# Substitutions in a minibinder against an SRPBCC family protein

The target is an SRPBCC family protein from an unclassified Nitrosopumilus.

Target sequence: MTARAPPDRVWSIISNIAGLPAWAAGAKKTTYLSKKRRGVGAARLITFEDGSRVEEHVTSWKAGESYTYVATSGLPVRAYVATISIRGARRGTEITWQSFICADMKEKEFAGFLAFMGSFYDSSLGNLKGLLERPRCK

Starting binder: MKLKIGNVEVEIELSEDGKDVSVFIRYEKATDKQIEEIVKLLDEAIEEVSDEQIKQLLKFIKELVKDNPDVEFDLEISLPRPLRPYARIRR

This is the structural model for those sequences.
């Protein structure tokens, strides 16, 4: 996905790992589980509007470019590793969100979970694009 | 499997049946040569495991390491009893 905003502005928003309620679909509240607020070892607890809670820990941090995190609680997964990254593009910034997911589910249930996760990424990135493309004072 | 070279630490534990894996990789910065050693160890583990899901996790971790050489990296992840579905998502 590409947003019409400079990379520094995109990074300032996504690197605030507790700022998910501003753009992540259904995120009601995000708090730190760690004293660190950025970089490896930073951790967050996400409370969604449906009351579910997900714990995530940052495992790699490339300032201005990407961070990688794992889910440790709250998702029906055996392994979840994800990276959100940005790259300068001709008309703004390209934002990529990718993950590896392995779950303890039957294949039909897993297909539904993947569709949910894909929709979550799509909706969240759409909200982020809308946030970034609104006029603001400089 | 274990590797400790300077500030690079790697532990890859495979169960005796090759159906469980635990991976720990930690470094603050890695030279190109250190990255090559981590990748070599991951490739050895990939060849040793029989489970396709574990292979795909290890391949994903290999991509992460290759993309993140000169930064802080601290990943610990396990995939016990892998007869589960898996997928990659990219948006």
């Amino acid at each position: 996905m590409t947003a019409r905003a400079p990379p520094d502005r995109v990074w300032s928003i996504i690197s605030n790992i507790a700022g998910l309620p501003a753009w992540a679909a259904g995120a009601k509240k995000t708090t730190y589980l760690s004293k660190k607020r950025r970089g490896v070892g930073a951790a967050r607890l996400i409370t969604f509007e449906d009351g579910s809670r997900v714990e995530e820990h940052v495992t790699s941090w490339k300032a201005g470019e990407s961070y990688t995190y794992v889910a440790t609680s709250g998702l029906p997964v055996r392994a979840y590793v994800a990276t959100i990254s940005i790259r300068g593009a001709r008309r703004g910034t390209e934002i990529t969100w990718q993950s590896f997911i392995c779950a303890d589910m039957k294949e039909k249930e897993f297909a539904g979970f993947l569709a949910f996760m894909g929709s979550f990424y799509d909706s969240s990135l759409g909200n982020l694009k809308g946030l970034l493309e609104r006029p603001r004072c400089k | 499997m274990k590797l400790k070279i300077g500030n690079v630490e790697v532990e890859i534990e495979l169960s005796e049946d090759g159906k469980d894996v635990s991976v720990f990789i930690r470094y603050e910065k890695a030279t190109d040569k250190q990255i090559e050693e981590i990748v070599k160890l991951l490739d050895e583990a990939i060849e040793e495991v029989s489970d396709e899901q574990i292979k795909q996790l290890l391949k994903f971790i290999k991509e992460l390491v290759k993309d993140n050489p000169d930064v802080e990296f601290d990943l610990e992840i396990s995939l016990p009893r892998p007869l589960r579905p898996y997928a990659r998502i990219r948006r």

All structures and binding changes here come from a computational model of the interface, not from measurement.

## I77→V + R84→N

Relative to the starting sequence, I77→V + R84→N makes an about equivalent predicted binder. Originally, binder I77 rests against target A79 and V81, while binder R84 touches target A103 and forms a salt bridge with D104. The mutant cannot be placed reliably, so its contacts are unknown. The starting design remains the parent sequence.

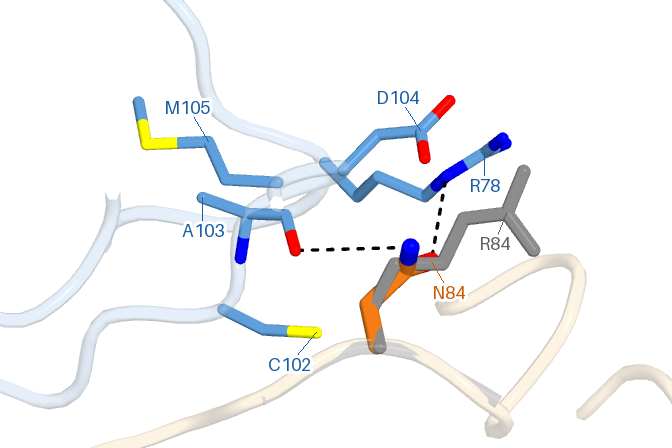
R84→N near target R78, A103 and D104, with the old side chain gray, the new one orange and target residues blue. These views use one predicted model apiece and draw its polar contacts as dashes; the discussion ignores those that don't recur across predictions.

## F73→I

Predicted binding strength for F73→I seems lower than for the parent sequence. F73, in binder strand 4, lies against target S60. Isoleucine is smaller and branches close to the backbone, but without a dependable pose the cause stays open. The mutant is dropped.

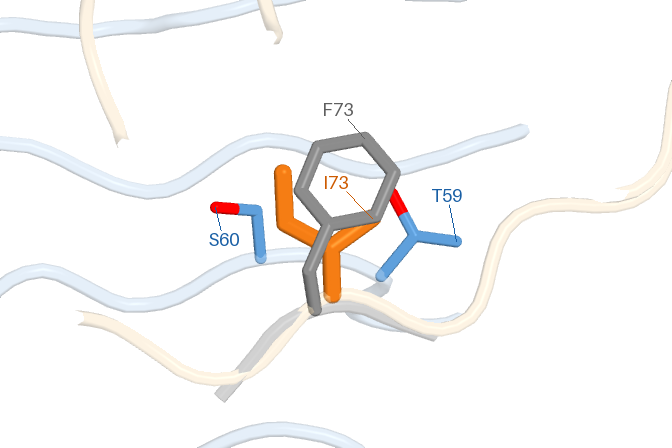
F73→I beside target T59 and S60.

## R84→N

In this model, R84→N alone appears to leave the binder no better or worse at binding. The shorter, neutral loop residue gives up the salt bridge to target D104 and finds no lasting partner, while binder Q53 picks up target C102. The bridge therefore looks dispensable. The parent sequence is unchanged.

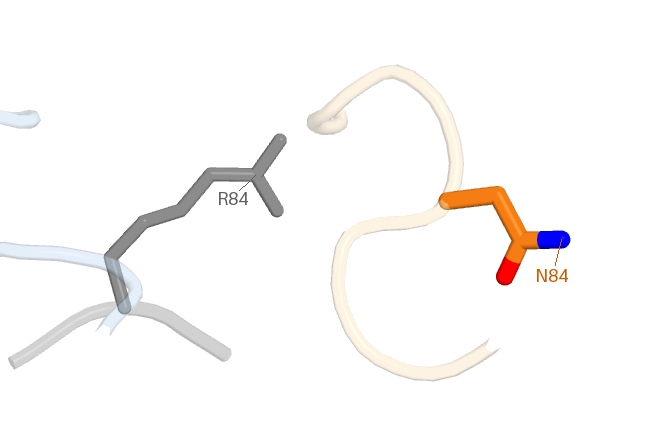
R84→N, with the old binder laid onto the new pose and no target residue close enough to draw.

## R88→E + I89→L

My read on R88→E + I89→L is a probable loss in predicted affinity. In binder strand 5, R88 only grazes target Q98, S99 and F100, whereas I89 pairs its backbone with target S99 and nestles against I101, L114 and Y121. The mutant's pose is uncertain, and either the charge reversal or the altered branching could be responsible. Neither is kept.

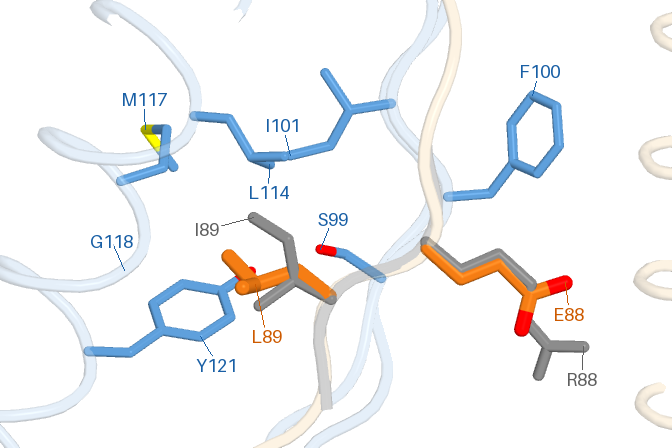
R88→E + I89→L among target S99, F100, I101, L114 and Y121.

## V71→G

If the binder takes on V71→G, its engagement with the target is expected to be enhanced. The loop valine leans on target K62, while glycine just brushes target W61. Target K62 now meets binder N68 and forms a salt bridge with binder D70, and binder F60 reaches target Q98. Glycine's flexibility may let the loop settle around the lysine. This mutant becomes the parent sequence.

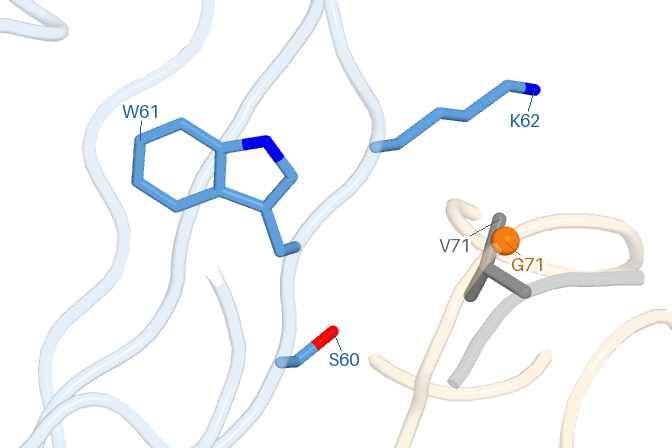
V71→G beside target S60, W61 and K62.

## L75→Y

The L75→Y mutant underperforms the parent sequence by a wide predicted margin. L75, in binder strand 4, sits against target T59. A larger ring with a polar hydroxyl may not fit there, though no reliable pose confirms this. Leucine stays.

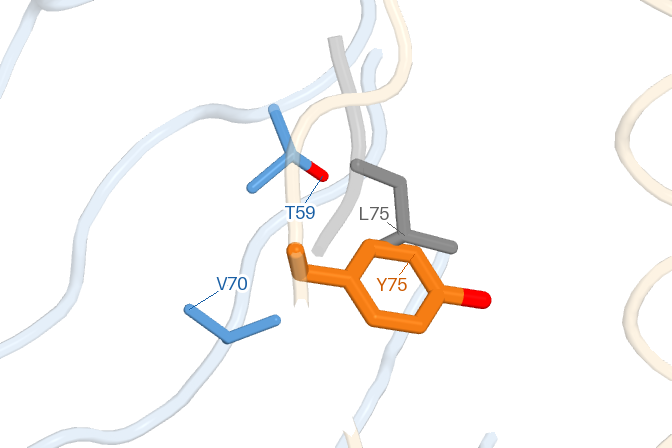
L75→Y near target T59 and V70.

## Q53→A + F73→I

Relative to the parent sequence, Q53→A + F73→I makes a far better predicted binder. In binder helix 2, Q53 skims target F100 and C102, and alanine skims only F100. Binder I73 trades the phenylalanine's packing against target S60 for light contact with V40, T59 and S60.

The gains lie along the helix, where binder Q56, F60 and L64 now meet target F100, A82 and S60, respectively. Binder D70 loses its salt bridge, and binder E72 and D74 lose a hydrogen bond and packing, respectively, with target V40. Smaller side chains may let the helix seat more closely. Since F73→I fares worse alone in the starting design, the benefit could come from A53, the pairing or the G71 background. Both substitutions join the parent sequence.

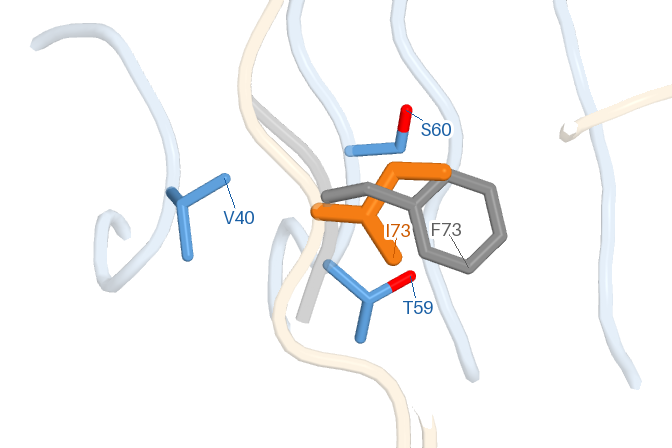
F73→I beside target V40, T59 and S60.

## N68→D

Computed binding strength for N68→D seems lower than for the parent sequence. The binder's loop keeps its contact with target K62 but loses the hydrogen bond to target S60. Aspartate lacks asparagine's amide donor, which may matter more than placing a negative charge near the lysine. Asparagine is retained.

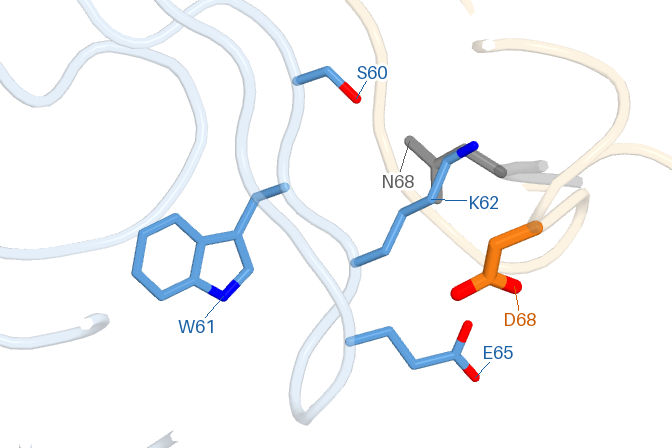
N68→D near target S60, W61, K62 and E65.

## Q56→E

In this model, Q56→E appears to leave the binder better at binding the target. Both side chains lie against target F100 from helix 2, and binder R88 now joins them on that ring. Glutamate might help position the arginine through charge attraction, although that is an inference. E56 is carried forward.

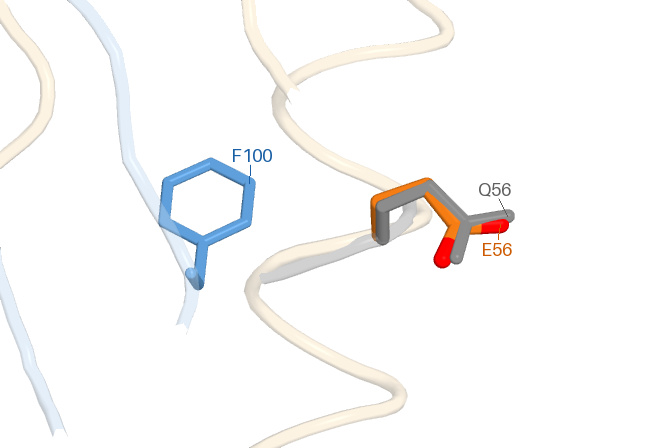
Q56→E against target F100.

## G71→F + E72→V

I read G71→F + E72→V as probably a large loss in modelled affinity. Binder F71 now presses on target S60. Binder V72 still touches target V40, but its backbone hydrogen bond moves from target W61 to T59. Binder D67 gains a backbone hydrogen bond to target K62, while binder L64, N68 and L75 lose their packing with target S60, K62 and T59, respectively. This suggests that strand 4 slips along the target, through either substitution or both. The pair is discarded.

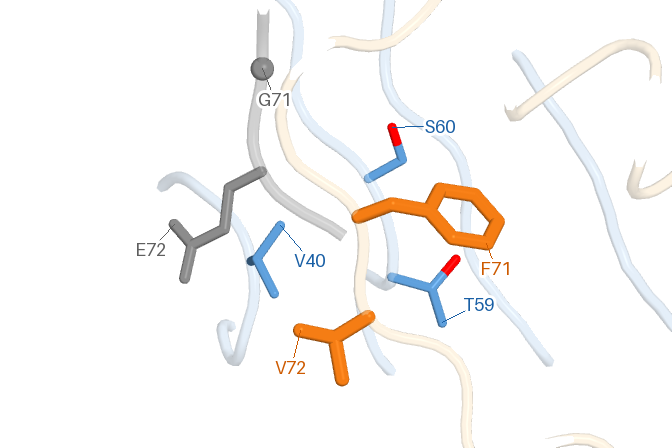
G71→F + E72→V near target V40, T59 and S60, with the old binder laid onto the new pose.

## E56→F

If the binder takes on E56→F, its predicted engagement is severely impaired. Phenylalanine still meets target F100, but binder R88 leaves that ring and binder F60 loses target A82. The added bulk may disturb its neighbours, so an aromatic partner need not suit an aromatic target residue. Glutamate stays.

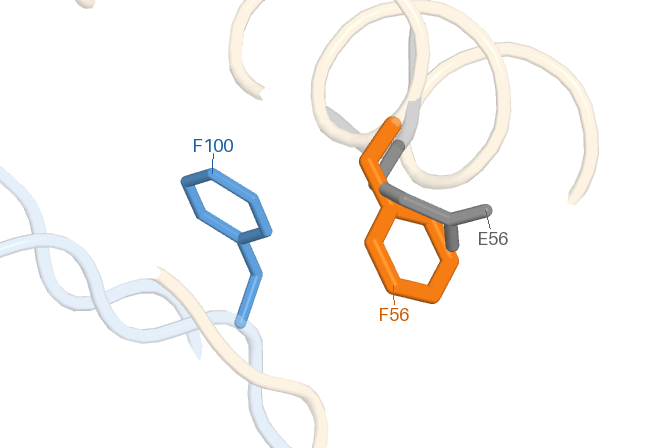
E56→F against target F100.

## R81→N

Set against the parent sequence, R81→N underperforms in the prediction. The binder's loop arginine makes only glancing contact with target R78, and asparagine holds no consistent contact. So little changes that the contacts do not explain the loss. The substitution is not kept.

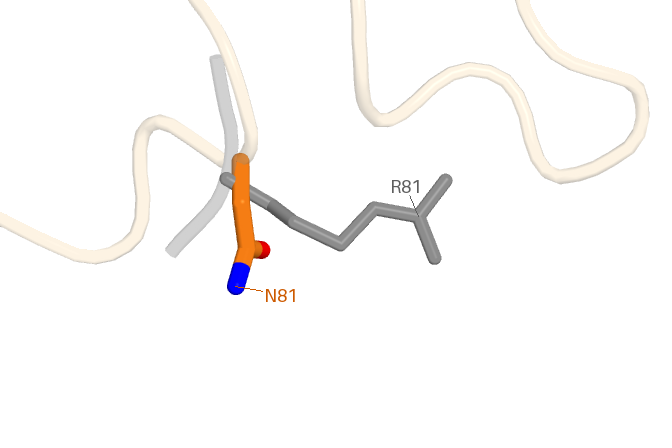
R81→N, with no target residue close enough to draw.

## P69→A

Relative to the parent sequence, P69→A gives a roughly equivalent predicted binder. The loop loses proline's faint contact with target K62, and that lysine exchanges packing with binder N68 for a backbone hydrogen bond from binder D67. These shifts may offset each other. The parent sequence stands.

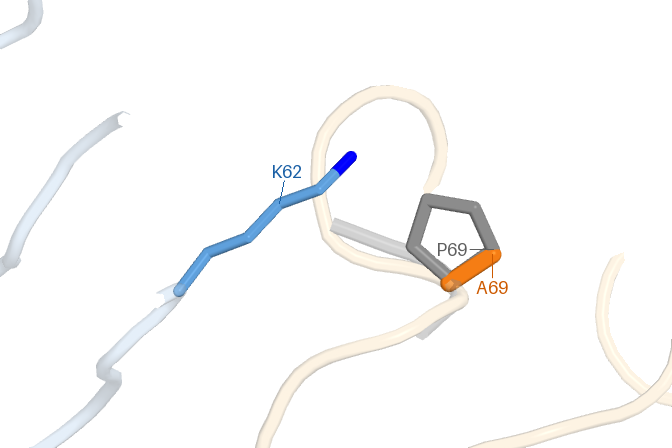
P69→A near target K62.

## R81→N + R88→I

Predicted binding strength for R81→N + R88→I seems lower than for the parent sequence. Binder N81 again has no stable partner. Binder I88 stays against target F100 but cannot make the arginine's hydrogen bond to target Q98. Because R81→N is unfavorable alone, the cost of R88→I is unresolved. Both are dropped.

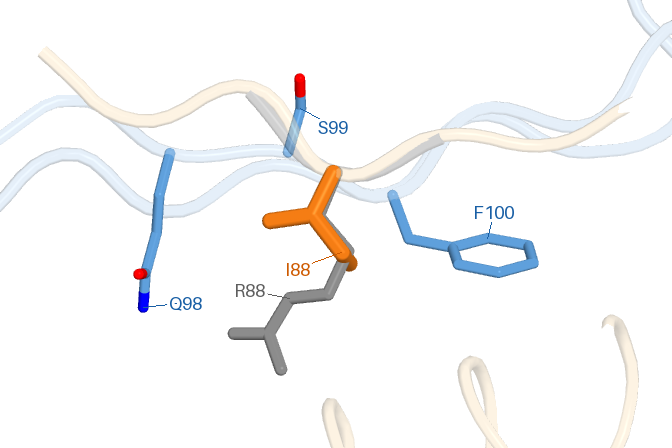
R88→I beside target Q98, S99 and F100.

## I89→E

In this model, I89→E appears to leave the binder worse at binding. The backbone pairing with target S99 survives, as does contact with target L114 and Y121, but I101 and M117 are lost. A carboxylate probably suits this hydrophobic patch between target strand and helix poorly. Isoleucine remains.

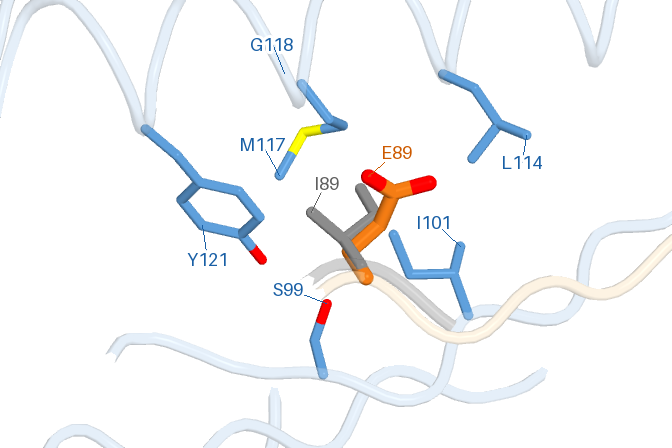
I89→E among target I101, L114, M117 and Y121.

## E56→I + R91→I

My read on E56→I + R91→I is probably a large drop in predicted affinity. Binder I56 still touches target F100, but binder F60 loses target A82, as with E56→F. Binder I91 keeps the backbone bond to target W97 and the contact with Y121, and reaches L125, but forfeits the salt bridge to D122. Either substitution could be costly, and neither is adopted.

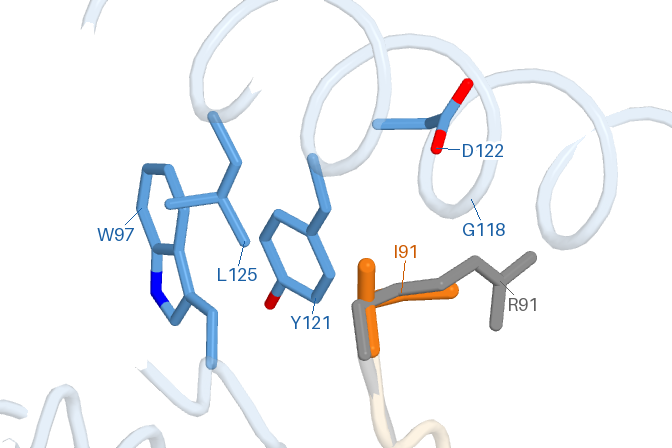
R91→I near target W97, Y121, D122 and L125.

## The resulting design

The best design carries Q53→A + Q56→E + V71→G + F73→I and is predicted to bind far better than the start, with a confidently modelled interface.

Final binder: MKLKIGNVEVEIELSEDGKDVSVFIRYEKATDKQIEEIVKLLDEAIEEVSDEAIKELLKFIKELVKDNPDGEIDLEISLPRPLRPYARIRR

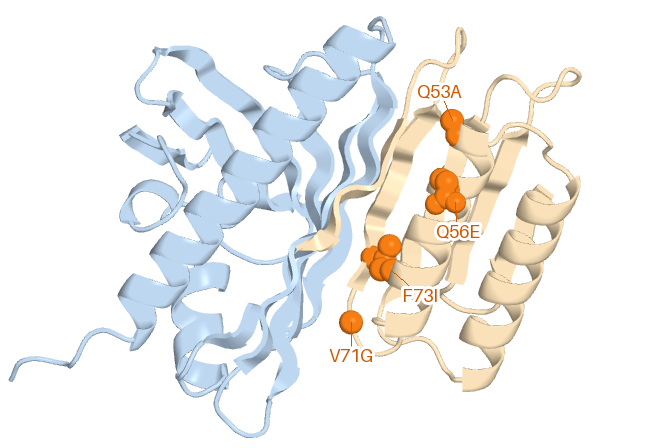
The whole final complex, with the target pale blue, the binder pale orange and side chains that differ from the start as orange spheres.

## What this target wants from a binder

The predictions favor backbone pairing along two target strands. Binder E72 and D74 pair with target W61 and T59, and binder P85, A87, I89 and R91 with target A103, I101, S99 and W97. Along these strands, the favored design has leucine at binder position 75, hydrophobic isoleucine at 89, and arginines at 88 and 91 reaching target Q98 and D122, though neither arginine is tested alone.

Binder helix 2 covers the target's sheet with hydrophobic L57, F60 and L64, and glutamate is the best residue tried at 56, beside target F100. The following binder loop favors a hydrogen-bonding amide at 68 and glycine at 71. In that background, the smaller A53 and I73 help as a pair.

The predictions argue against large rings at binder positions 56 and 75, carboxylates at 68 and 89, asparagine at 81, and F71 together with V72. Loop salt bridges look negotiable, while gains tend to accompany closer packing of the binder across the target's sheet.